# Minibinder design against a DUF7352 domain-containing protein

The target was a DUF7352 domain-containing protein from Paenibacillus.

Target sequence: MPVIHKYVIQPSEQIQHLTVPTGSKIVSCGVQDGQMVMWVMKLEDTFHPDKTDYLRYMVVGTGWPIDGREYFPDFRGTIQIDGYVWHVLEMQKYEWVREDI

Starting binder sequence: SKKMTKLDKKMKAMVERVKKMSNEEYKAYIESLLDNPKVLEQVLKEQDEFLEENKGILQSNASESHKERYVFVEQLAGLLKRKKRKREEKAQ

A model of the two together, with the target as the first chain:
């Protein structure tokens, strides 16, 4: 059963990683209680110790460079807080190990 | 450190080789490991050593290529362990 979890986020020049069930994605972002947050829809809420997936995301200021090898990130929203403007991007997932071939 | 160890170089080469395999080559590669427990044990040992040596890399300032390699090794090791367990359960 899918669930939506909240995660506090911070700006970074680097791609950040969140361990998630396969198929999870960012569905919204905003400000809550003075903090920048994103909401992630998690398709399976069960940890599997032998199978790992990562949600890769960035929280960047307007005009910040993004690595050219990161084609077509999904824009998830813009957050304005304390006079700053931040953009939340969901980056493409790493190439999967072939499991069932 | 920014310098690659022998193990780092070995894992880099392994990841690049596996990514280039056709589906037939990849299937044969996995099966050959499962058919040779001594080789499989050594491969898993080296993969686990690499993962432990690089524990925390996803939260570091390492390059994205290094982080991707870590994740690929993590996923391949998991796959091999799952398939090893299935074989051991059937062999009894």
């Amino acid at each position: 059963m899918p669930v939506i979890h909240k995660y506090v986020i911070q700006p970074s020049e680097q791609i950040q990683h969140l361990t998630v069930p396969t198929g999870s994605k960012i569905v919204s972002c905003g400000v809550q209680d003075g903090q920048m947050v994103m909401w992630v829809m998690k398709l399976e809420d069960t940890f599997h110790p032998d199978k790992t997936d990562y949600l890769r995301y960035m929280v960047v200021g307007t005009g910040w460079p993004i690595d050219g090898r990161e084609y077509f990130p999904d824009f998830r929203g813009t957050i304005q807080i304390d006079g700053y403007v931040w953009h939340v991007l969901e980056m493409q997932k790493y190439e999967w190990v072939r499991e069932d071939i | 450190s920014k310098k690659m160890t022998k193990l780092d170089k070995k894992m880099k080469a392994m990841v690049e080789r596996v990514k280039k395999m056709s589906n037939e080559e990849y299937k044969a590669y996995i099966e050959s490991l499962l058919d040779n427990p001594k080789v499989l044990e050594q491969v898993l040992k080296e993969q686990d050593e690499f993962l432990e040596e690089n524990k925390g890399i996803l939260q570091s300032n390492a390059s994205e290529s290094h982080k991707e390699r870590y994740v690929f090794v993590e996923q391949l090791a998991g796959l091999l362990k799952r398939k090893k367990r299935k074989r051991e359960e059937k062999a009894q």

All structures and effects described here came from computation, and none was measured in an experiment.

## Step 1: V18I

V18, in the binder's first helix, made a backbone hydrogen bond to target R98. Changing it to isoleucine left predicted affinity about level, so the starting design remained the parent, the best design so far on which each step was built. I18 kept the bond, as might be expected of a contact made through the main chain.

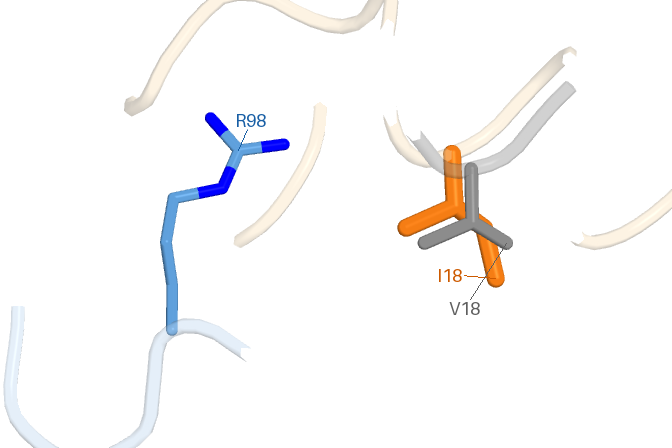
V18I beside target R98, with the old side chain in gray, the new one in orange and the target in blue. In every panel, a dashed line is a polar contact in that particular model; a bond that most other predictions lack is treated as absent in the text.

## Step 2: S65W

Binder S65, in the fourth helix, had no lasting contact with the target. With tryptophan there, computed binding hardly moved, and the change was not kept. W65 lay against target R69, which also formed a salt bridge with binder E68, while binder Q75 lost its hydrogen bond to the backbone of target T52. The added contacts brought no evident net benefit.

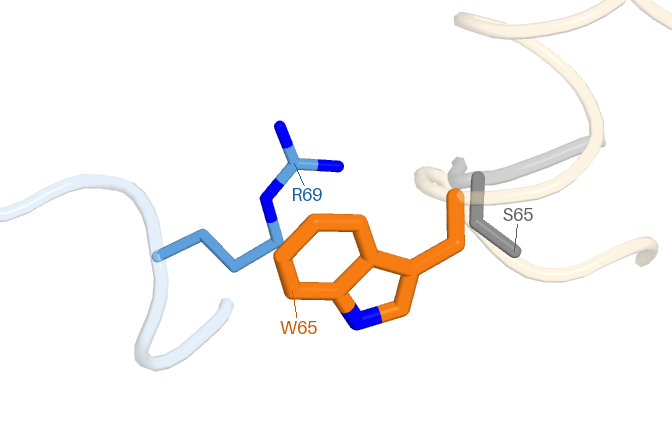
S65W shown with target R69.

## Step 3: E68I

E68, in the binder's fourth helix, rested against target Y94 and near the like charge of target E95. Predicted affinity fell when it became isoleucine, and the parent stood. I68 still touched Y94, but binder Q75 and L76 lost contacts with target T52 and V97, respectively. Any relief from charge repulsion was apparently outweighed, perhaps because this partly polar setting suited glutamate better.

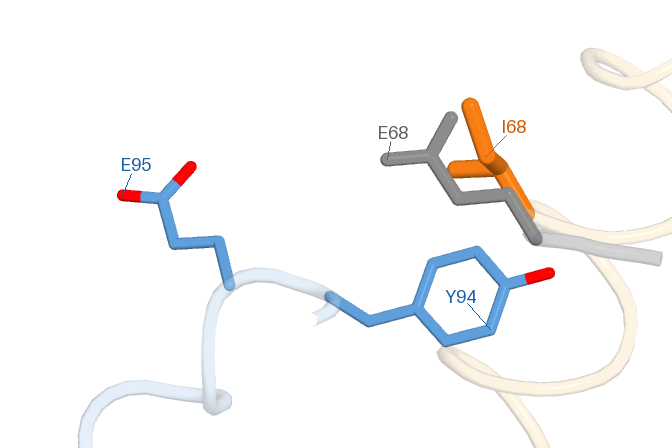
E68I with target Y94 and E95.

## Step 4: R82K

Further along that helix, binder R82 lay against target D50, hydrogen-bonded to its backbone and formed a salt bridge with target E99. Lysine made no appreciable difference to computed binding and was not adopted. K82 kept the E99 bridge, but neither it nor binder R85 held on to D50, suggesting that D50 contributed little.

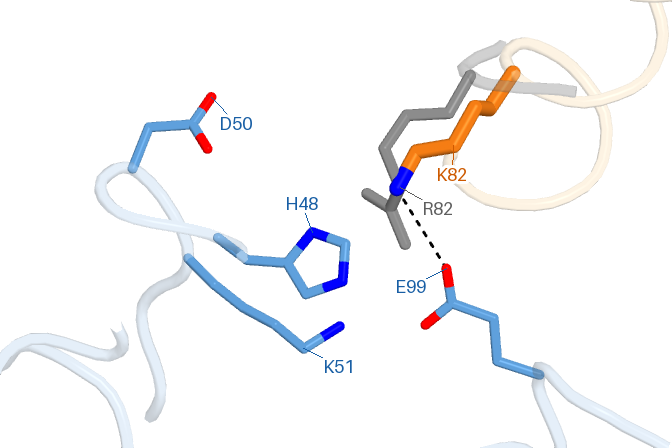
R82K among target H48, D50, K51 and E99.

## Step 5: L58K

L58, in a binder loop, nestled against H17 and Y54 on the target's strands. Changing it to lysine sent computed binding sharply down, and the variant was dropped. No reliable bound structure emerged. The likely cause was that a charged side chain could not replace leucine's nonpolar packing against the two rings.

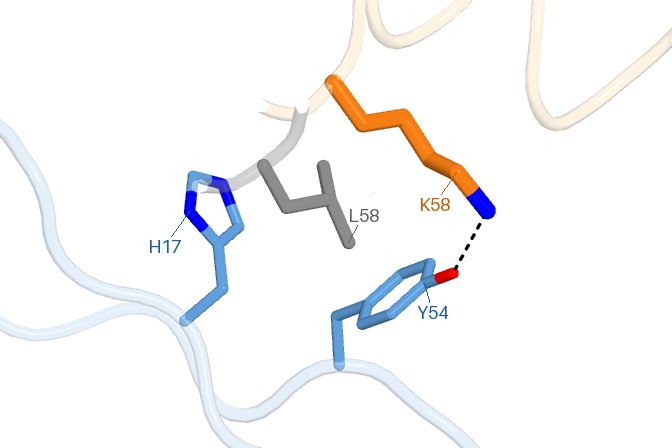
L58K with target H17 and Y54.

## Step 6: R82N

Binder R82, the partner of target D50 and E99, was next changed to asparagine. Predicted affinity was essentially unchanged, and the parent was retained. The short, neutral N82 made no persistent target contact, and the links from binder Q75 to target T52, L76 to V97 and R85 to D50 also disappeared. The salt bridges here seemed dispensable, as exposed ones often are.

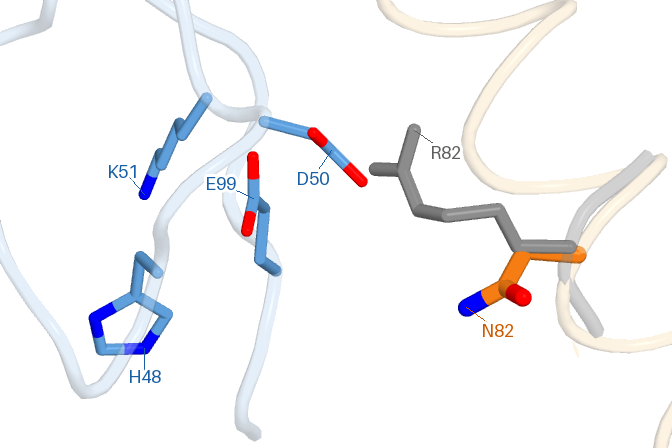
R82N alongside target H48, D50, K51 and E99.

## Step 7: L76Y and L79K

In the binder's fourth helix, L76 touched target V97 and L79 touched target E99. Changing them to tyrosine and lysine, respectively, was expected to reduce affinity greatly, so neither was kept. The variant could not be placed on the target with confidence. Polar groups may have disturbed the helix's hydrophobic face, but the effects of the two changes could not be separated.

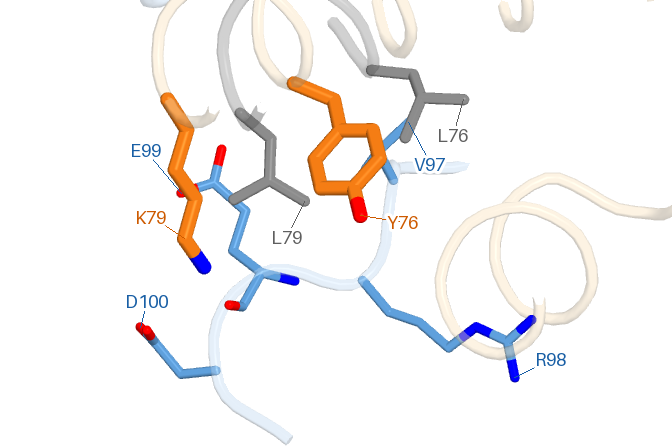
L76Y and L79K laid onto the parent's pose, with target V97, R98, E99 and D100.

## Step 8: L76F

Binder L76, in contact with target V97, was changed on its own to phenylalanine. Computed binding stayed about where it was, as did the choice of parent. F76 touched V97 just as leucine had. There was evidently room for a ring, so aromatic bulk at this position was unlikely to explain step 7 by itself.

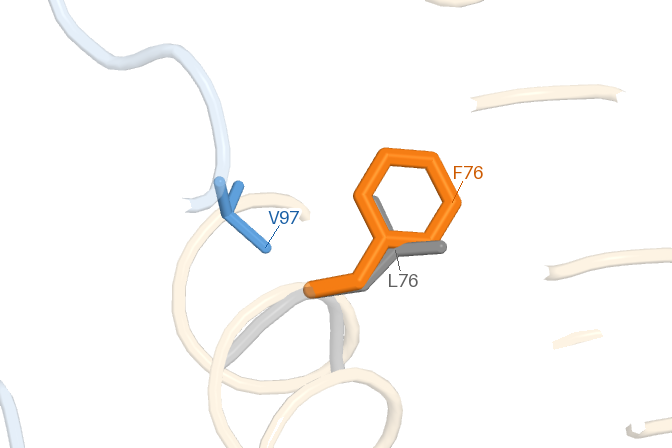
L76F next to target V97.

## Step 9: A62L

A62 sat in a binder loop without any regular target contact. Leucine in its place had no clear effect on predicted affinity and was not carried forward. L62 did not engage the target either, so its extra hydrophobic surface probably had nothing to bury against.

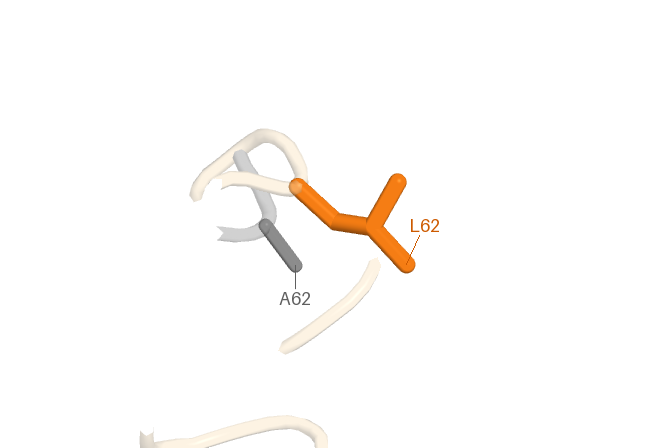
A62L, with no target residue near enough to be drawn.

## Step 10: N23D and Q75D

N23, in the binder's second helix, hydrogen-bonded to target R98 and touched I101. Binder Q75, in the fourth helix, hydrogen-bonded to the backbone of target T52 and V97 and lay against W96 and V97. With both changed to aspartate, predicted affinity rose, and this variant became the parent.

D23 formed a salt bridge with target R98 and stayed against I101. D75 kept its V97 contacts but gave up T52 and W96, and it sat near the like charge of target E99. The new charge pair was a plausible source of the gain, although this step could not assign credit to either change.

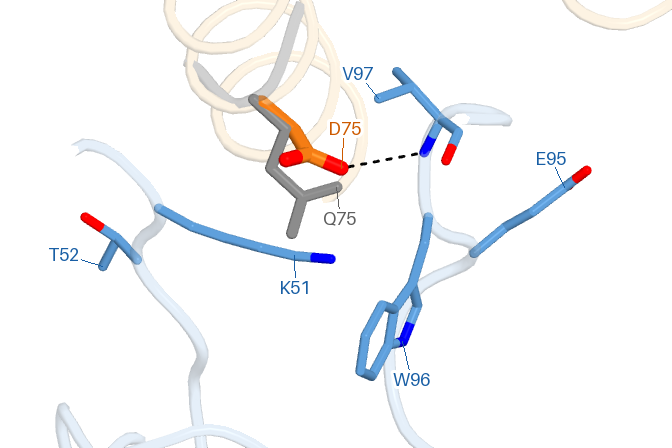
Q75D with target K51, T52, E95, W96 and V97.

## Step 11: L58E and L76M

Binder L58, against target H17 and Y54, became glutamate, while binder L76, against target V97, became methionine. Computed binding went down steeply, and the pair was discarded. The prediction gave no trustworthy binding arrangement. Since lysine at 58 had behaved similarly and position 76 had tolerated another nonpolar residue, the charge at 58 was the likelier cause.

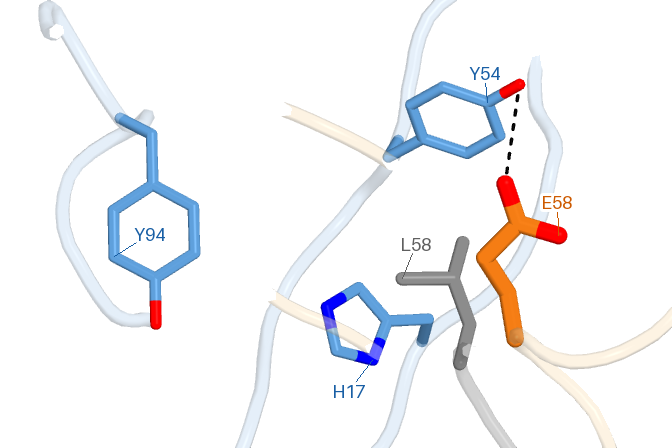
L58E with target H17, Y54 and Y94.

## Step 12: L58V and D75E

This step shortened binder L58, which touched target H17 and Y54, to valine. It also lengthened binder D75, which bonded to the backbone of target V97, to glutamate. The combination was expected to reduce affinity and was set aside.

V58 still reached both rings, and E75 kept the V97 bond but came near the negative charge of target D53. Binder Q59 and E64 gained hydrogen bonds to target H17, while binder E74 lost its hold on target Y54. Looser packing at 58 or repulsion at 75 could each have contributed.

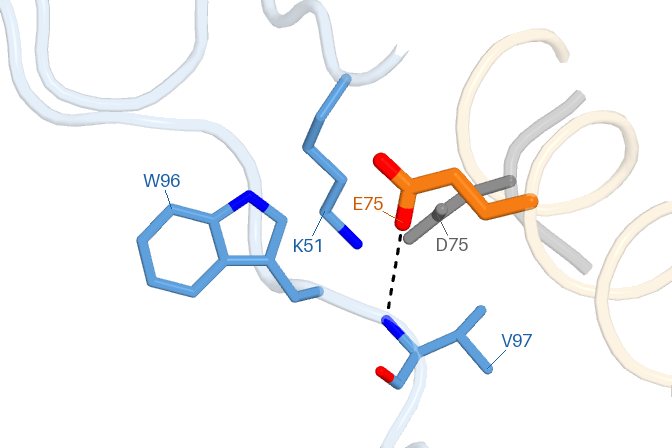
D75E with target K51, W96 and V97.

## Step 13: Y26F and R82K

Y26, in the binder's second helix, hydrogen-bonded to the backbone of target R98 and rested on R98 and I101. Binder R82 contacted target D50 and E99. Changing them to phenylalanine and lysine, respectively, brought a large fall in predicted affinity, and the parent stayed. No dependable model of the complex resulted. R82K had been neutral in the starting design, which cast suspicion on the loss of the tyrosine hydroxyl, though Y26F was never tested alone.

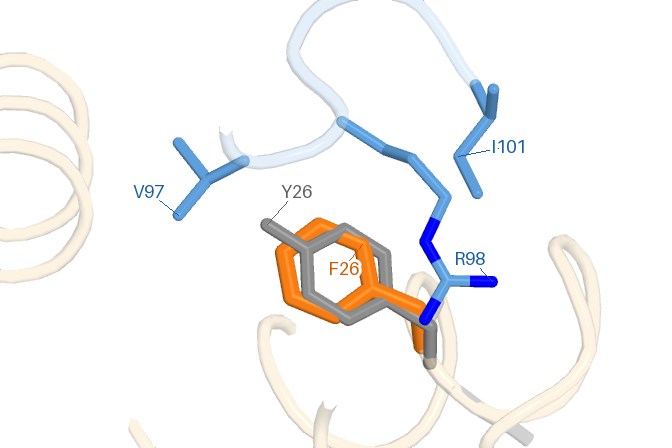
Y26F laid onto the parent's pose, with target V97, R98 and I101.

## Step 14: V18R

Binder V18, whose backbone bonded to target R98, was changed to arginine. Computed binding went up, and the variant took over as the parent.

R18 lay against target W96 and hydrogen-bonded to its backbone, despite the nearby positive charge of target R98. Binder E68 also gained a hydrogen bond to W96, while binder M21 and Y26 lost theirs to R98. Arginine's long chain and flat, charged head suit a tryptophan ring, and the gain probably came from this reorganization around W96, which neither valine nor isoleucine had engaged.

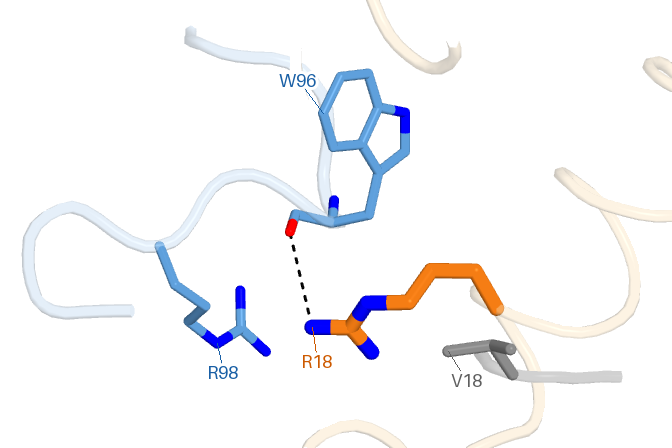
V18R with target W96 and R98.

## Step 15: R18V and D75Q

Binder R18 and D75 both touched target W96 in the new parent. Returning them to the original valine and glutamine was expected to reduce affinity markedly, so the parent kept both. The earlier hydrogen bonds came back, from binder V18, M21 and Y26 to target R98 and from binder Q75 to target T52 and V97. These apparently could not make up for what arginine and aspartate had jointly provided.

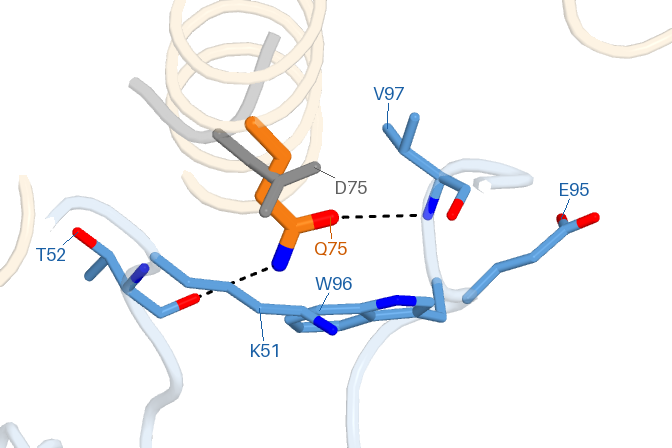
D75Q with target K51, T52, E95, W96 and V97.

## Step 16: E16D

E16, in the binder's first helix, made no sustained contact with the target. On changing it to aspartate, predicted affinity fell, and the change was rejected. D16 did not touch the target either. Elsewhere, binder K19 gained a salt bridge with target E95, while binder K27 and L79 slipped off target I101. The contacts offered no direct explanation, though aspartate's poorer fit in helices may have mattered.

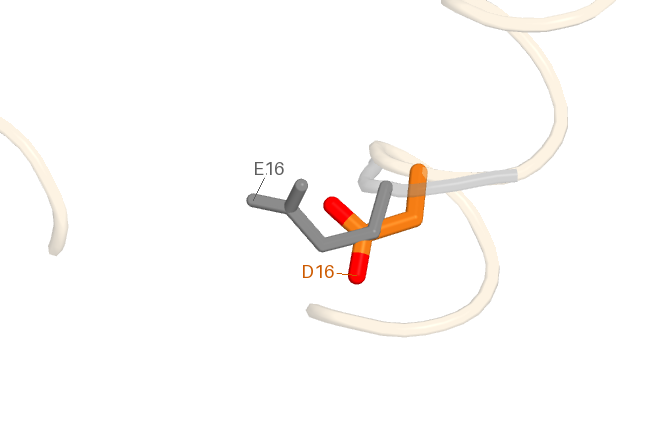
E16D, with no target residue within drawing range.

## Step 17: R18L and K67Y

Binder R18 lay on target W96 and bonded to its backbone, while K67, in the binder's fourth helix, only grazed target Q14, I15, H17 and Y94. With leucine at 18 and tyrosine at 67, computed binding went far down, and neither change was retained. The bound arrangement was too uncertain to interpret. Loss of arginine's grip on W96, crowding by the tyrosine, or both could have been responsible.

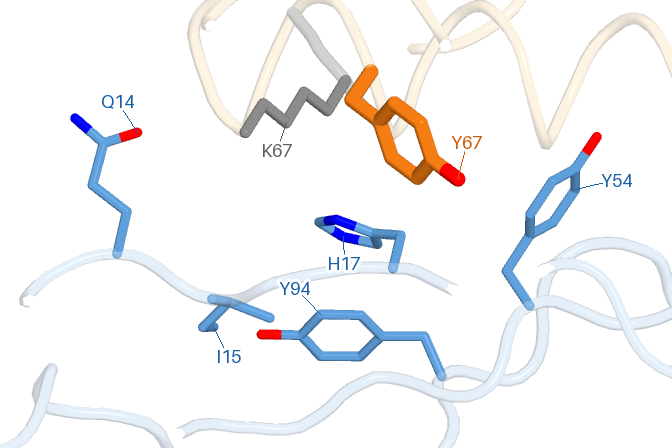
K67Y among target Q14, I15, H17, Y54 and Y94.

## Step 18: L79V

L79, in the binder's fourth helix, now rested on I101, the target's C-terminal residue. Trimming it to valine was expected to enhance affinity, and the variant became the parent. V79 still touched I101, binder Y26 gained contact with that same residue, and binder R82 formed a hydrogen bond to target H48. The smaller nonpolar side chain may have let the target's tail settle more closely against the binder.

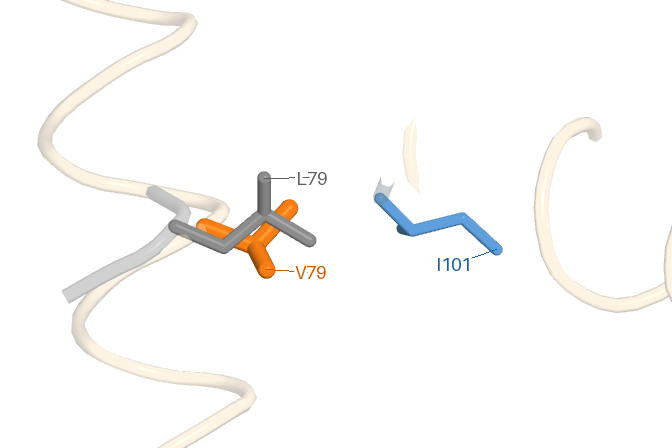
L79V beside target I101.

## Step 19: D75Q

In this parent, binder D75 formed a salt bridge with target K51 and lay against W96. Changing it alone to glutamine made predicted affinity fall sharply, so aspartate stayed. Q75 still touched W96 but lacked the salt bridge, and binder R82 lost its bond to target H48. The negative charge next to K51 therefore appeared important in this arrangement.

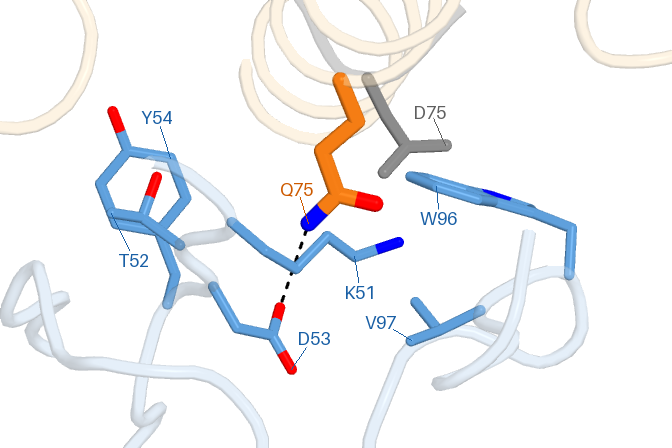
D75Q with target K51, T52, D53, Y54, W96 and V97.

## The final design

The best design came from step 18 and carried V18R, N23D, Q75D and L79V. Its predicted affinity was far above that of the starting design, and its interface was modelled with confidence.

Final binder sequence: SKKMTKLDKKMKAMVERRKKMSDEEYKAYIESLLDNPKVLEQVLKEQDEFLEENKGILQSNASESHKERYVFVEDLAGVLKRKKRKREEKAQ

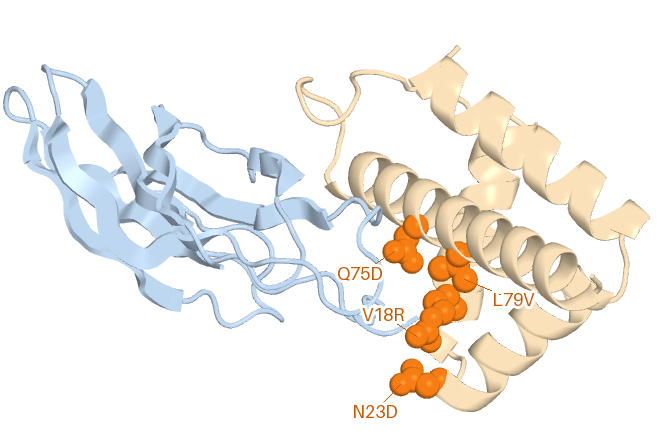
The whole final complex, with the target in pale blue, the binder in pale orange and the side chains that differ from the start as orange spheres.

## What the predictions favored

The predictions favored a binder that wrapped the target's C-terminal tail. Target W96 was central, surrounded by binder R18, K19, E68, V71, F72 and D75. Arginine was preferred at binder position 18, and aspartate at 75, where it paired with target K51. Binder D23 paired with target R98, though its benefit was never isolated. Target I101 was met by binder Y26, K27 and V79, with valine preferred over leucine at 79.

On the target's strands, the predictions favored leucine at binder position 58, against H17 and Y54. Binder E64 paired with target R56 and bonded to Y94, and binder E74 bonded to target Y54, but neither was varied.

The changes to avoid were a charge at binder position 58, glutamine at 75, isoleucine at 68 and aspartate at 16. Removing the hydroxyl of binder Y26 looked risky, on the evidence of a paired change only. In the starting design, binder position 82 tolerated lysine or asparagine, while larger side chains at 62, 65 and 76 brought no predicted gain.